Substitutions in a minibinder against a Spo0A domain-containing protein

The target is the sporulation initiation factor Spo0A C-terminal domain-containing protein from Clostridia.

Target sequence: MQHETTMNSDMASELREQMARPDRELGFYLVASNRELLNHMEGIMNRRGIFGVMDSNGRVHYLVDARKGTPLAARNIMATAQNVISRHLDGARTTKTQVRVAVSRVLSRYEWNVQLRGYRLLGEILRMTAVDVSLLNPISKRLYPEVASRQKLKPHQIERNIRYLFDDLASRESLGLAQSEDRLLLPCEDSLPVGRTIARLTEEVREMLEQFEGSELQLEELENMLQ

Starting binder sequence: NMLWEILEQANDRFEESSDEVGAQPGDIAERTDTLTNAELTIKIISTMRRLPDGSKEVIQDVKVYDEPGNFVLQFLFTRIA

Modelled complex:
Amino acid sequence: MQHETTMNSDMASELREQMARPDRELGFYLVASNRELLNHMEGIMNRRGIFGVMDSNGRVHYLVDARKGTPLAARNIMATAQNVISRHLDGARTTKTQVRVAVSRVLSRYEWNVQLRGYRLLGEILRMTAVDVSLLNPISKRLYPEVASRQKLKPHQIERNIRYLFDDLASRESLGLAQSEDRLLLPCEDSLPVGRTIARLTEEVREMLEQFEGSELQLEELENMLQ
Amino acid sequence: NMLWEILEQANDRFEESSDEVGAQPGDIAERTDTLTNAELTIKIISTMRRLPDGSKEVIQDVKVYDEPGNFVLQFLFTRIA
Repeated sequence: MQHETTMNSDMASELREQMARPDRELGFYLVASNRELLNHMEGIMNRRGIFGVMDSNGRVHYLVDARKGTPLAARNIMATAQNVISRHLDGARTTKTQVRVAVSRVLSRYEWNVQLRGYRLLGEILRMTAVDVSLLNPISKRLYPEVASRQKLKPHQIERNIRYLFDDLASRESLGLAQSEDRLLLPCEDSLPVGRTIARLTEEVREMLEQFEGSELQLEELENMLQ
Repeated sequence: NMLWEILEQANDRFEESSDEVGAQPGDIAERTDTLTNAELTIKIISTMRRLPDGSKEVIQDVKVYDEPGNFVLQFLFTRIA
């Protein structure tokens, strides 16, 4: 009773639905913080068969078929956007972890008294200057106020704690009490000037970061190094 | 999923409030939603304009920032309701 007639009627219905273009369209265009994120998102959209048209300003516009309702089309676009955002956040966590590892390794070259408050403050300072070297020019107007605000201290307290830390290390190195092969105190000097010493340590950290970028270490490996 | 849920909530609230806007062509309504968690800040500007035929043009401008405040992504969502 219901053989080919039913199948033929269903196919004719599907053809009519396919020929009817939606009277609702979903306008969409995309701006990302950098070209790599934009290219990544465009790659995902192209693999899903969603193609864009570039306007004269370089913005890419997508038209999405909404015949089955706005939520399905919007969900696919939003899922793609969420993947791009997650990739951005994962990259930011990797960069933060790389900086922390680099600072830890540079500091481990020298035999600090880690019980001094200056040691913890120095770690924070180097994590900041490794990302933004402009904080060193000038330290008193840029670096110290920013660190002091984060630590709920005054800028002169930051400088004093760092100076004491450097004086302690310089004393132990000059007296031959440090066992490390590396020395921060230069042979012809008897002190570690605060500003210059922070700048030297910052350069050591940034050199280490360049080595990490060349090695392509994964986030999991970096986190294990912080143990 | 999170971004989708945030946009659905913003759209639902905007649709409810836009019914209070006048029915005359050229009438405009605007709503700004800012949603923040530990990793992201999402700012949504929803705009409705009443068209001459009585329908609504709705635009949602979505901007996403990371925790330090860096711009990550922007997209616009446009429909006629």

All structures and binding outcomes here are computed predictions, and none has been measured experimentally.

1. In the model, does F75S+R79F tighten or loosen the starting complex? Result: It loosens the predicted complex. Binder Phe75, on strand 4, originally rests against target Phe28 and Met78, while binder Arg79 has no steady partner. The variant cannot be placed reliably. Losing the ring at 75 may be responsible, but the two substitutions are not separated here.

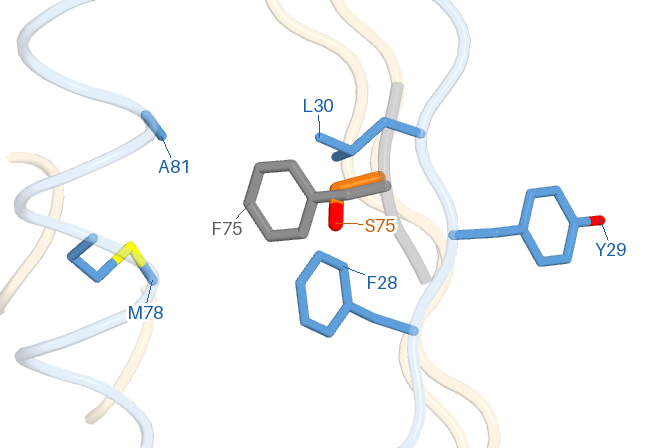
F75S, with the old side chain gray, the new one orange, and target residues including Phe28 and Met78 blue. Dashes in these pictures mark polar contacts in a single prediction; the description keeps to bonds found in a majority of the models.

2. Could E39I+F75Y boost binding? Result: No, it likely reduces predicted binding. Isoleucine cannot keep the salt bridge from the binder's loop residue Glu39 to target Arg93, and tyrosine brings a hydroxyl toward nonpolar target Phe28 and Met78. Either could be costly, but no dependable pose emerges to tell us.

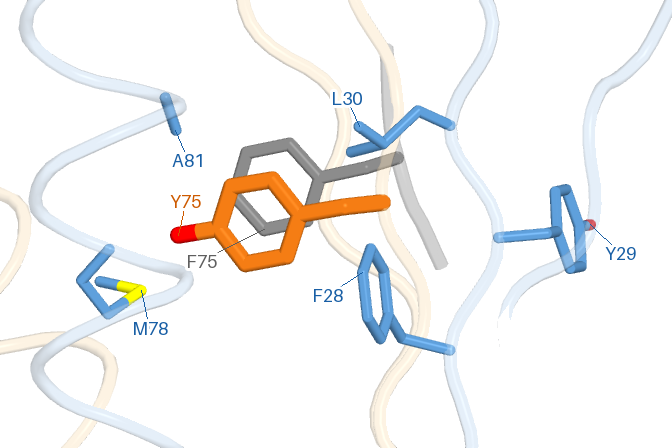
F75Y beside target Phe28, Leu30 and Met78.

3. Is predicted binding enhanced by M2Q? Result: No, it is essentially unaltered. Met2, in the binder's opening loop, hydrogen-bonds through its backbone to target Gln82, which the new glutamine only grazes. That bond appears dispensable, and the starting sequence remains the working design.

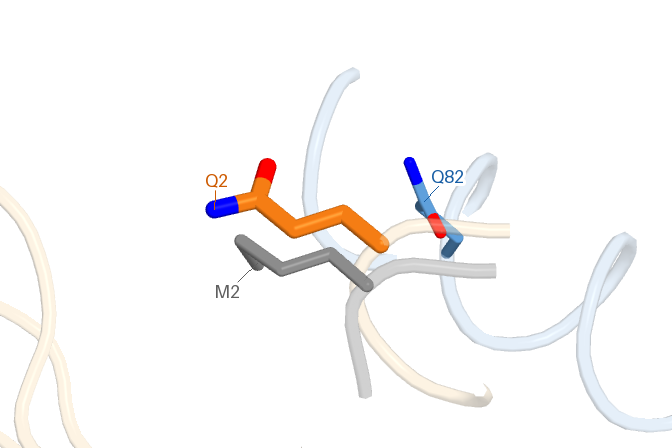
M2Q beside target Gln82.

4. What does L40K do to affinity? Result: Predicted affinity decreases. The binder's loop residue Leu40 lies against target Ile85 and Leu89. A charged lysine probably suits this greasy patch poorly, although the variant's placement is too uncertain to show it.

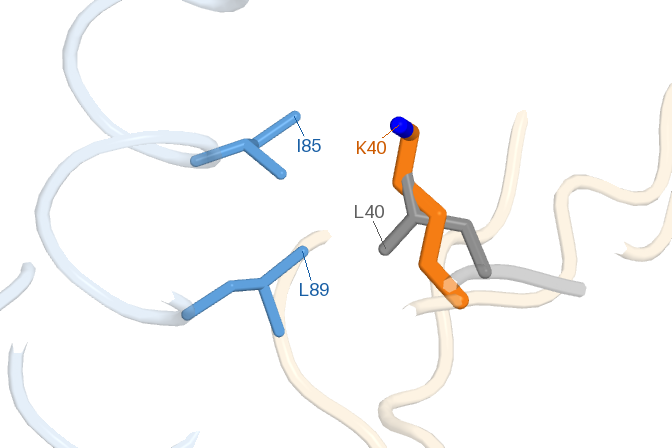
L40K beside target Ile85 and Leu89.

5. True or false: R79Y strengthens binding? Result: True, predicted binding improves. Where arginine had no lasting contact, tyrosine on strand 4 settles against target Leu26 and Thr70, plausibly because a ring offers a broad packing surface. Binder Phe75 also gains target Met41 and Ile77, though some contacts elsewhere disappear. This variant becomes the working design.

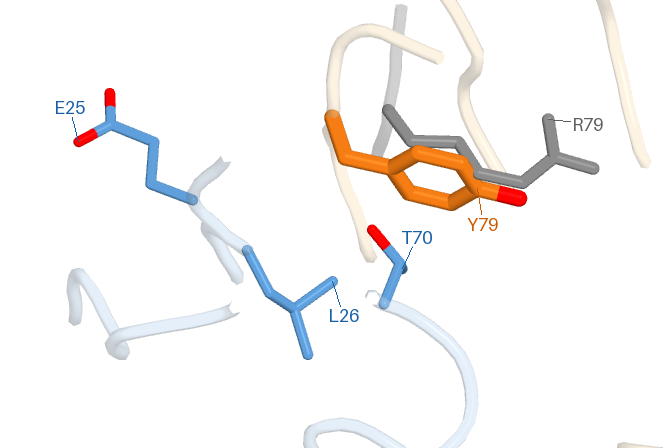
R79Y beside target Glu25, Leu26 and Thr70.

6. Does L73R tighten or loosen the modelled complex? Result: It loosens it greatly. Binder Leu73, on strand 4, nestles among target Leu30, Ala32, Leu37 and Ile85. With arginine the model finds no convincing arrangement, presumably because this nonpolar pocket cannot accommodate a long, charged side chain.

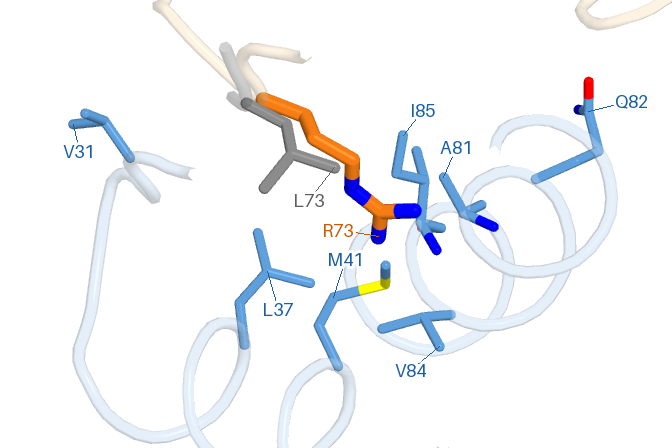
L73R laid onto the earlier design's pose, with target Leu37, Met41 and Ile85.

7. Could L7Y boost affinity? Result: Yes, the model predicts a boost. Leucine on binder helix 1 only brushes target Ala74 and Met78, whereas the larger tyrosine packs against both, apparently filling a gap. Elsewhere, binder Lys63, Tyr65 and Phe71 gain contacts along target Glu4 and Thr5. L7Y joins the working design.

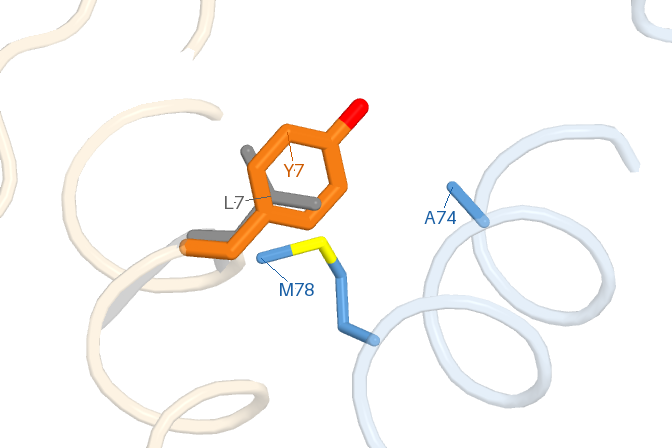
L7Y beside target Ala74 and Met78, with the old binder laid onto the new pose.

8. Is modelled binding enhanced by Y7F? Result: No, it is essentially unaltered. Phenylalanine covers target Ala74 and Met78 as tyrosine does, suggesting that the ring matters more than its hydroxyl. Some contacts with target Glu4 and Thr5 lapse without evident cost. The binder keeps Tyr7.

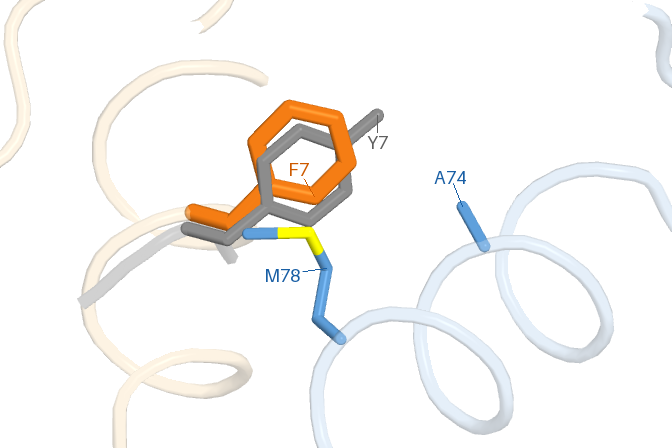
Y7F beside target Ala74 and Met78.

9. How does F71D+I80S affect affinity? Result: Predicted affinity falls sharply. The binder's loop residue Phe71 spans target His3, Glu4, Val31, Ala32 and Ser33, while aspartate makes only a backbone hydrogen bond to Ser33. Binder position 80, on strand 4, merely skims the target before and after. The lost ring is the likelier cause, but I80S may contribute.

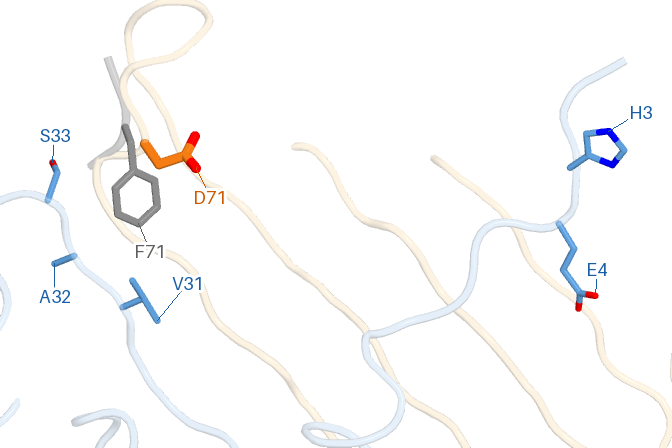
F71D beside target His3, Glu4, Val31 and Ser33.

10. True or false: K63S+F71L strengthens binding? Result: False; predicted binding gets weaker. Binder Lys63, on strand 3, forms a salt bridge with target Glu4 and a hydrogen bond to the backbone of target Thr5. Serine loses both, and leucine at binder position 71 only grazes target Ser33. Either loss could explain the decline.

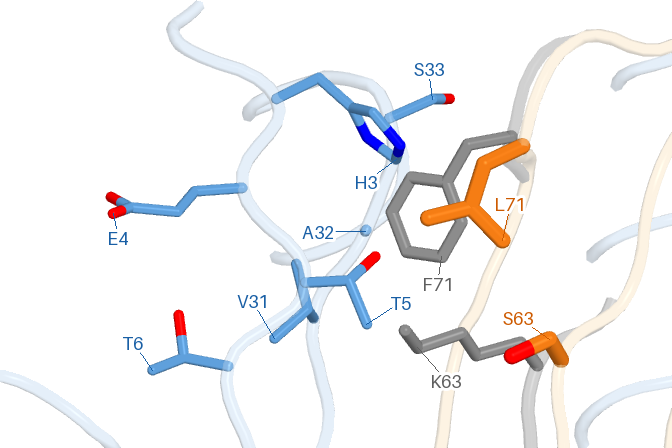
K63S+F71L beside target His3, Glu4, Thr5 and Ser33.

11. Does Y79H tighten or loosen the complex? Result: Neither; the modelled complex is about as tight. Histidine preserves tyrosine's packing against target Leu26 and Thr70, so a smaller, more polar ring seems sufficient. The working design retains Tyr79.

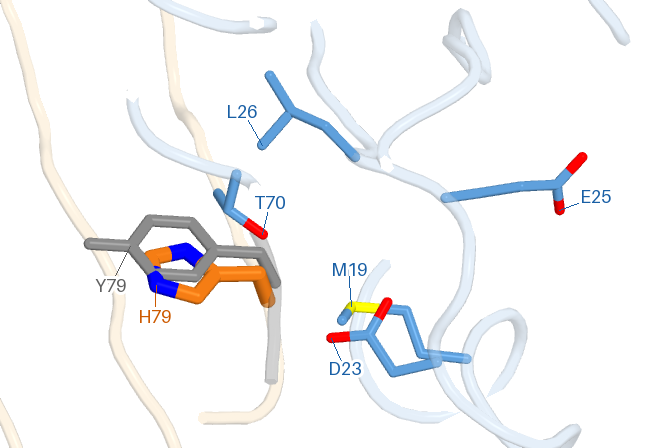
Y79H beside target Leu26 and Thr70.

12. Could F71N boost binding? Result: No, binding is expected to weaken. Asparagine offers a backbone hydrogen bond to target Ser33 but none of phenylalanine's broad packing. This lone substitution supports the inference that the binder loop needs a large ring, consistent with the aspartate and leucine variants.

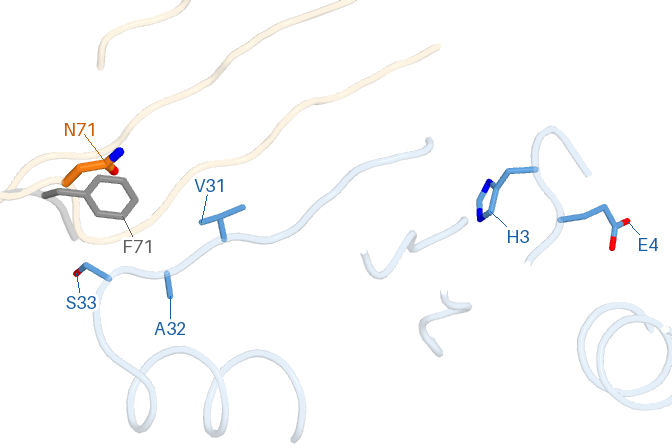
F71N beside target His3, Glu4, Val31 and Ser33.

13. Is predicted binding enhanced by F77V? Result: No, it is greatly diminished. Binder Phe77 reaches from strand 4 to target Leu26, Phe28, Ile77 and Met78. Valine reaches only Leu26, and the binder shifts position. Although hydrophobic, valine seems too short to bridge the target's strand and helix.

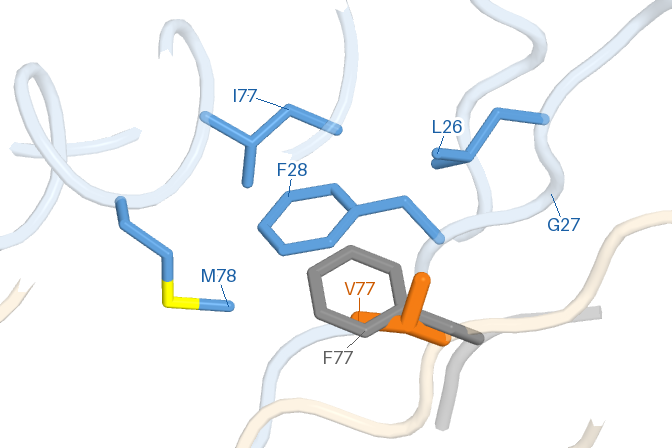
F77V beside target Leu26, Phe28, Ile77 and Met78.

14. What effect does E39F+Y65R have on affinity? Result: There is no discernible effect on predicted affinity. Binder position 39 trades a faint touch on target Leu89 for one on target Arg93. On strand 3, arginine replaces tyrosine's hydrogen bond and packing at target Glu4 with a salt bridge, perhaps an even exchange. Neither substitution is kept.

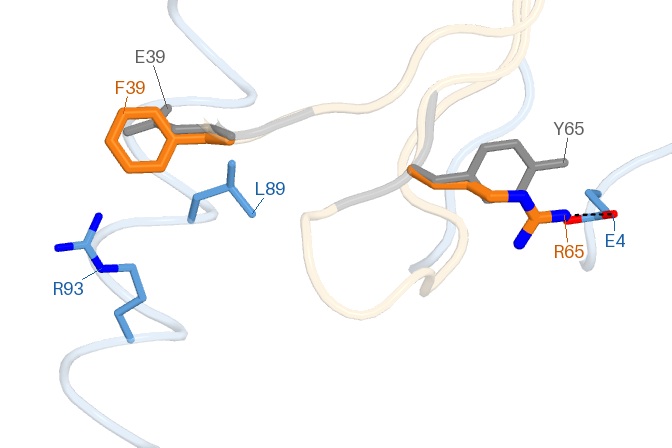
E39F+Y65R beside target Glu4, Leu89 and Arg93.

15. True or false: F75S alone strengthens binding? Result: False; computed binding weakens. Binder Phe75 now sits among target Phe28, Leu30, Met41, Ile77, Met78 and Ala81. Small, polar serine scarcely reaches the target's strand and probably leaves this hydrophobic pocket unfilled.

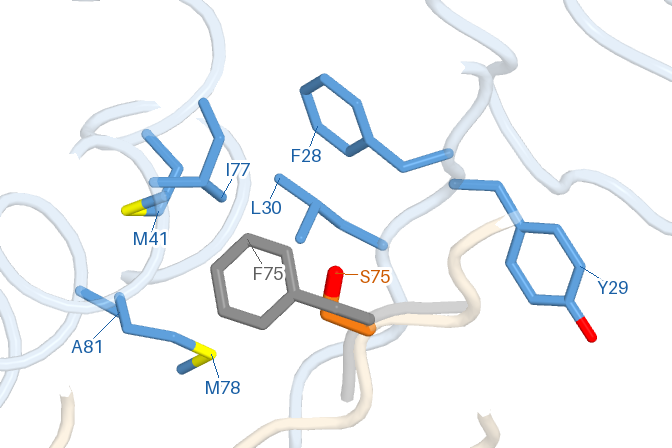
F75S beside target Phe28, Leu30, Met41 and Met78.

16. In the model, does E8D+V72L tighten or loosen the complex? Result: It tightens the predicted complex. On helix 1, aspartate keeps glutamate's salt bridge to target Arg75 and adds packing against it. On strand 4, leucine keeps valine's backbone bonds to target Ser33 and its contact with target Ile85, while also reaching target Leu37. Either closer fit could account for the gain, and both substitutions enter the working design.

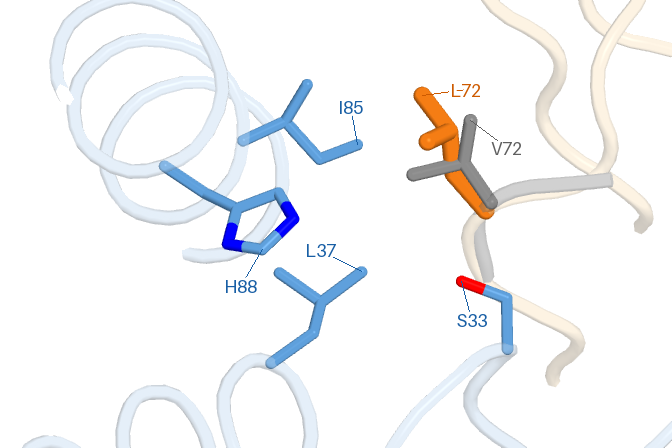
V72L beside target Ser33, Leu37 and Ile85.

17. Could L3D boost affinity? Result: No, predicted affinity drops steeply. Binder Leu3, on helix 1, lies against target Met78 and Gln82, and its backbone hydrogen-bonds to the latter. Aspartate holds none of these contacts, and others with target Leu15, Met19 and Ala74 are lost too. A charge here seems to undo a hydrophobic anchor.

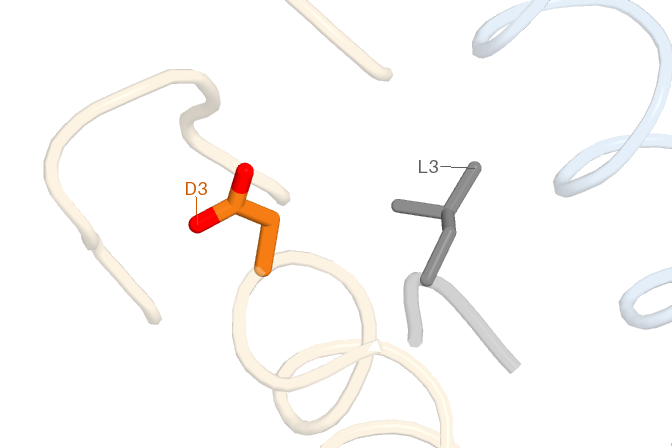
L3D, with the old binder laid onto the new pose.

The best design of the series is variant 16, which carries L7Y+E8D+V72L+R79Y. Its interface is modelled with confidence, and it is predicted to bind far better than the start.

Final sequence: NMLWEIYDQANDRFEESSDEVGAQPGDIAERTDTLTNAELTIKIISTMRRLPDGSKEVIQDVKVYDEPGNFLLQFLFTYIA

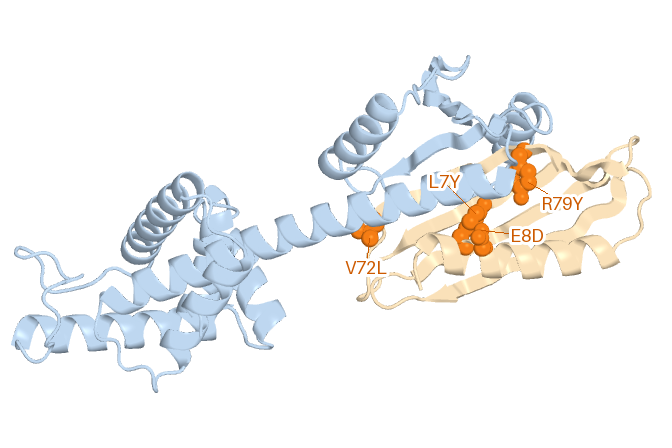
The final complex, with the target pale blue, the binder pale orange, and side chains that differ from the start as orange spheres.

So what does this target want from a binder? The predictions favor a strand whose backbone, at binder positions 72, 74, 76 and 78, pairs with target Ser33, Val31, Tyr29 and Gly27. Hydrophobic binder residues Leu73, Phe75 and Phe77 fill the space between the target's strand and helices, flanked by phenylalanine at 71 and a ring, tyrosine or histidine, at 79.

On binder helix 1, they favor leucine at 3 and tyrosine or phenylalanine at 7, both against target Met78. Binder Asp8 and Leu72 are favored as a pair, and binder Leu40 covers target Ile85. Binder positions 2, 39 and 65 appear to tolerate some change. The predictions argue against putting charges in place of the binder's leucines at 3, 40 and 73, and against shrinking its aromatic side chains at 71, 75 and 77.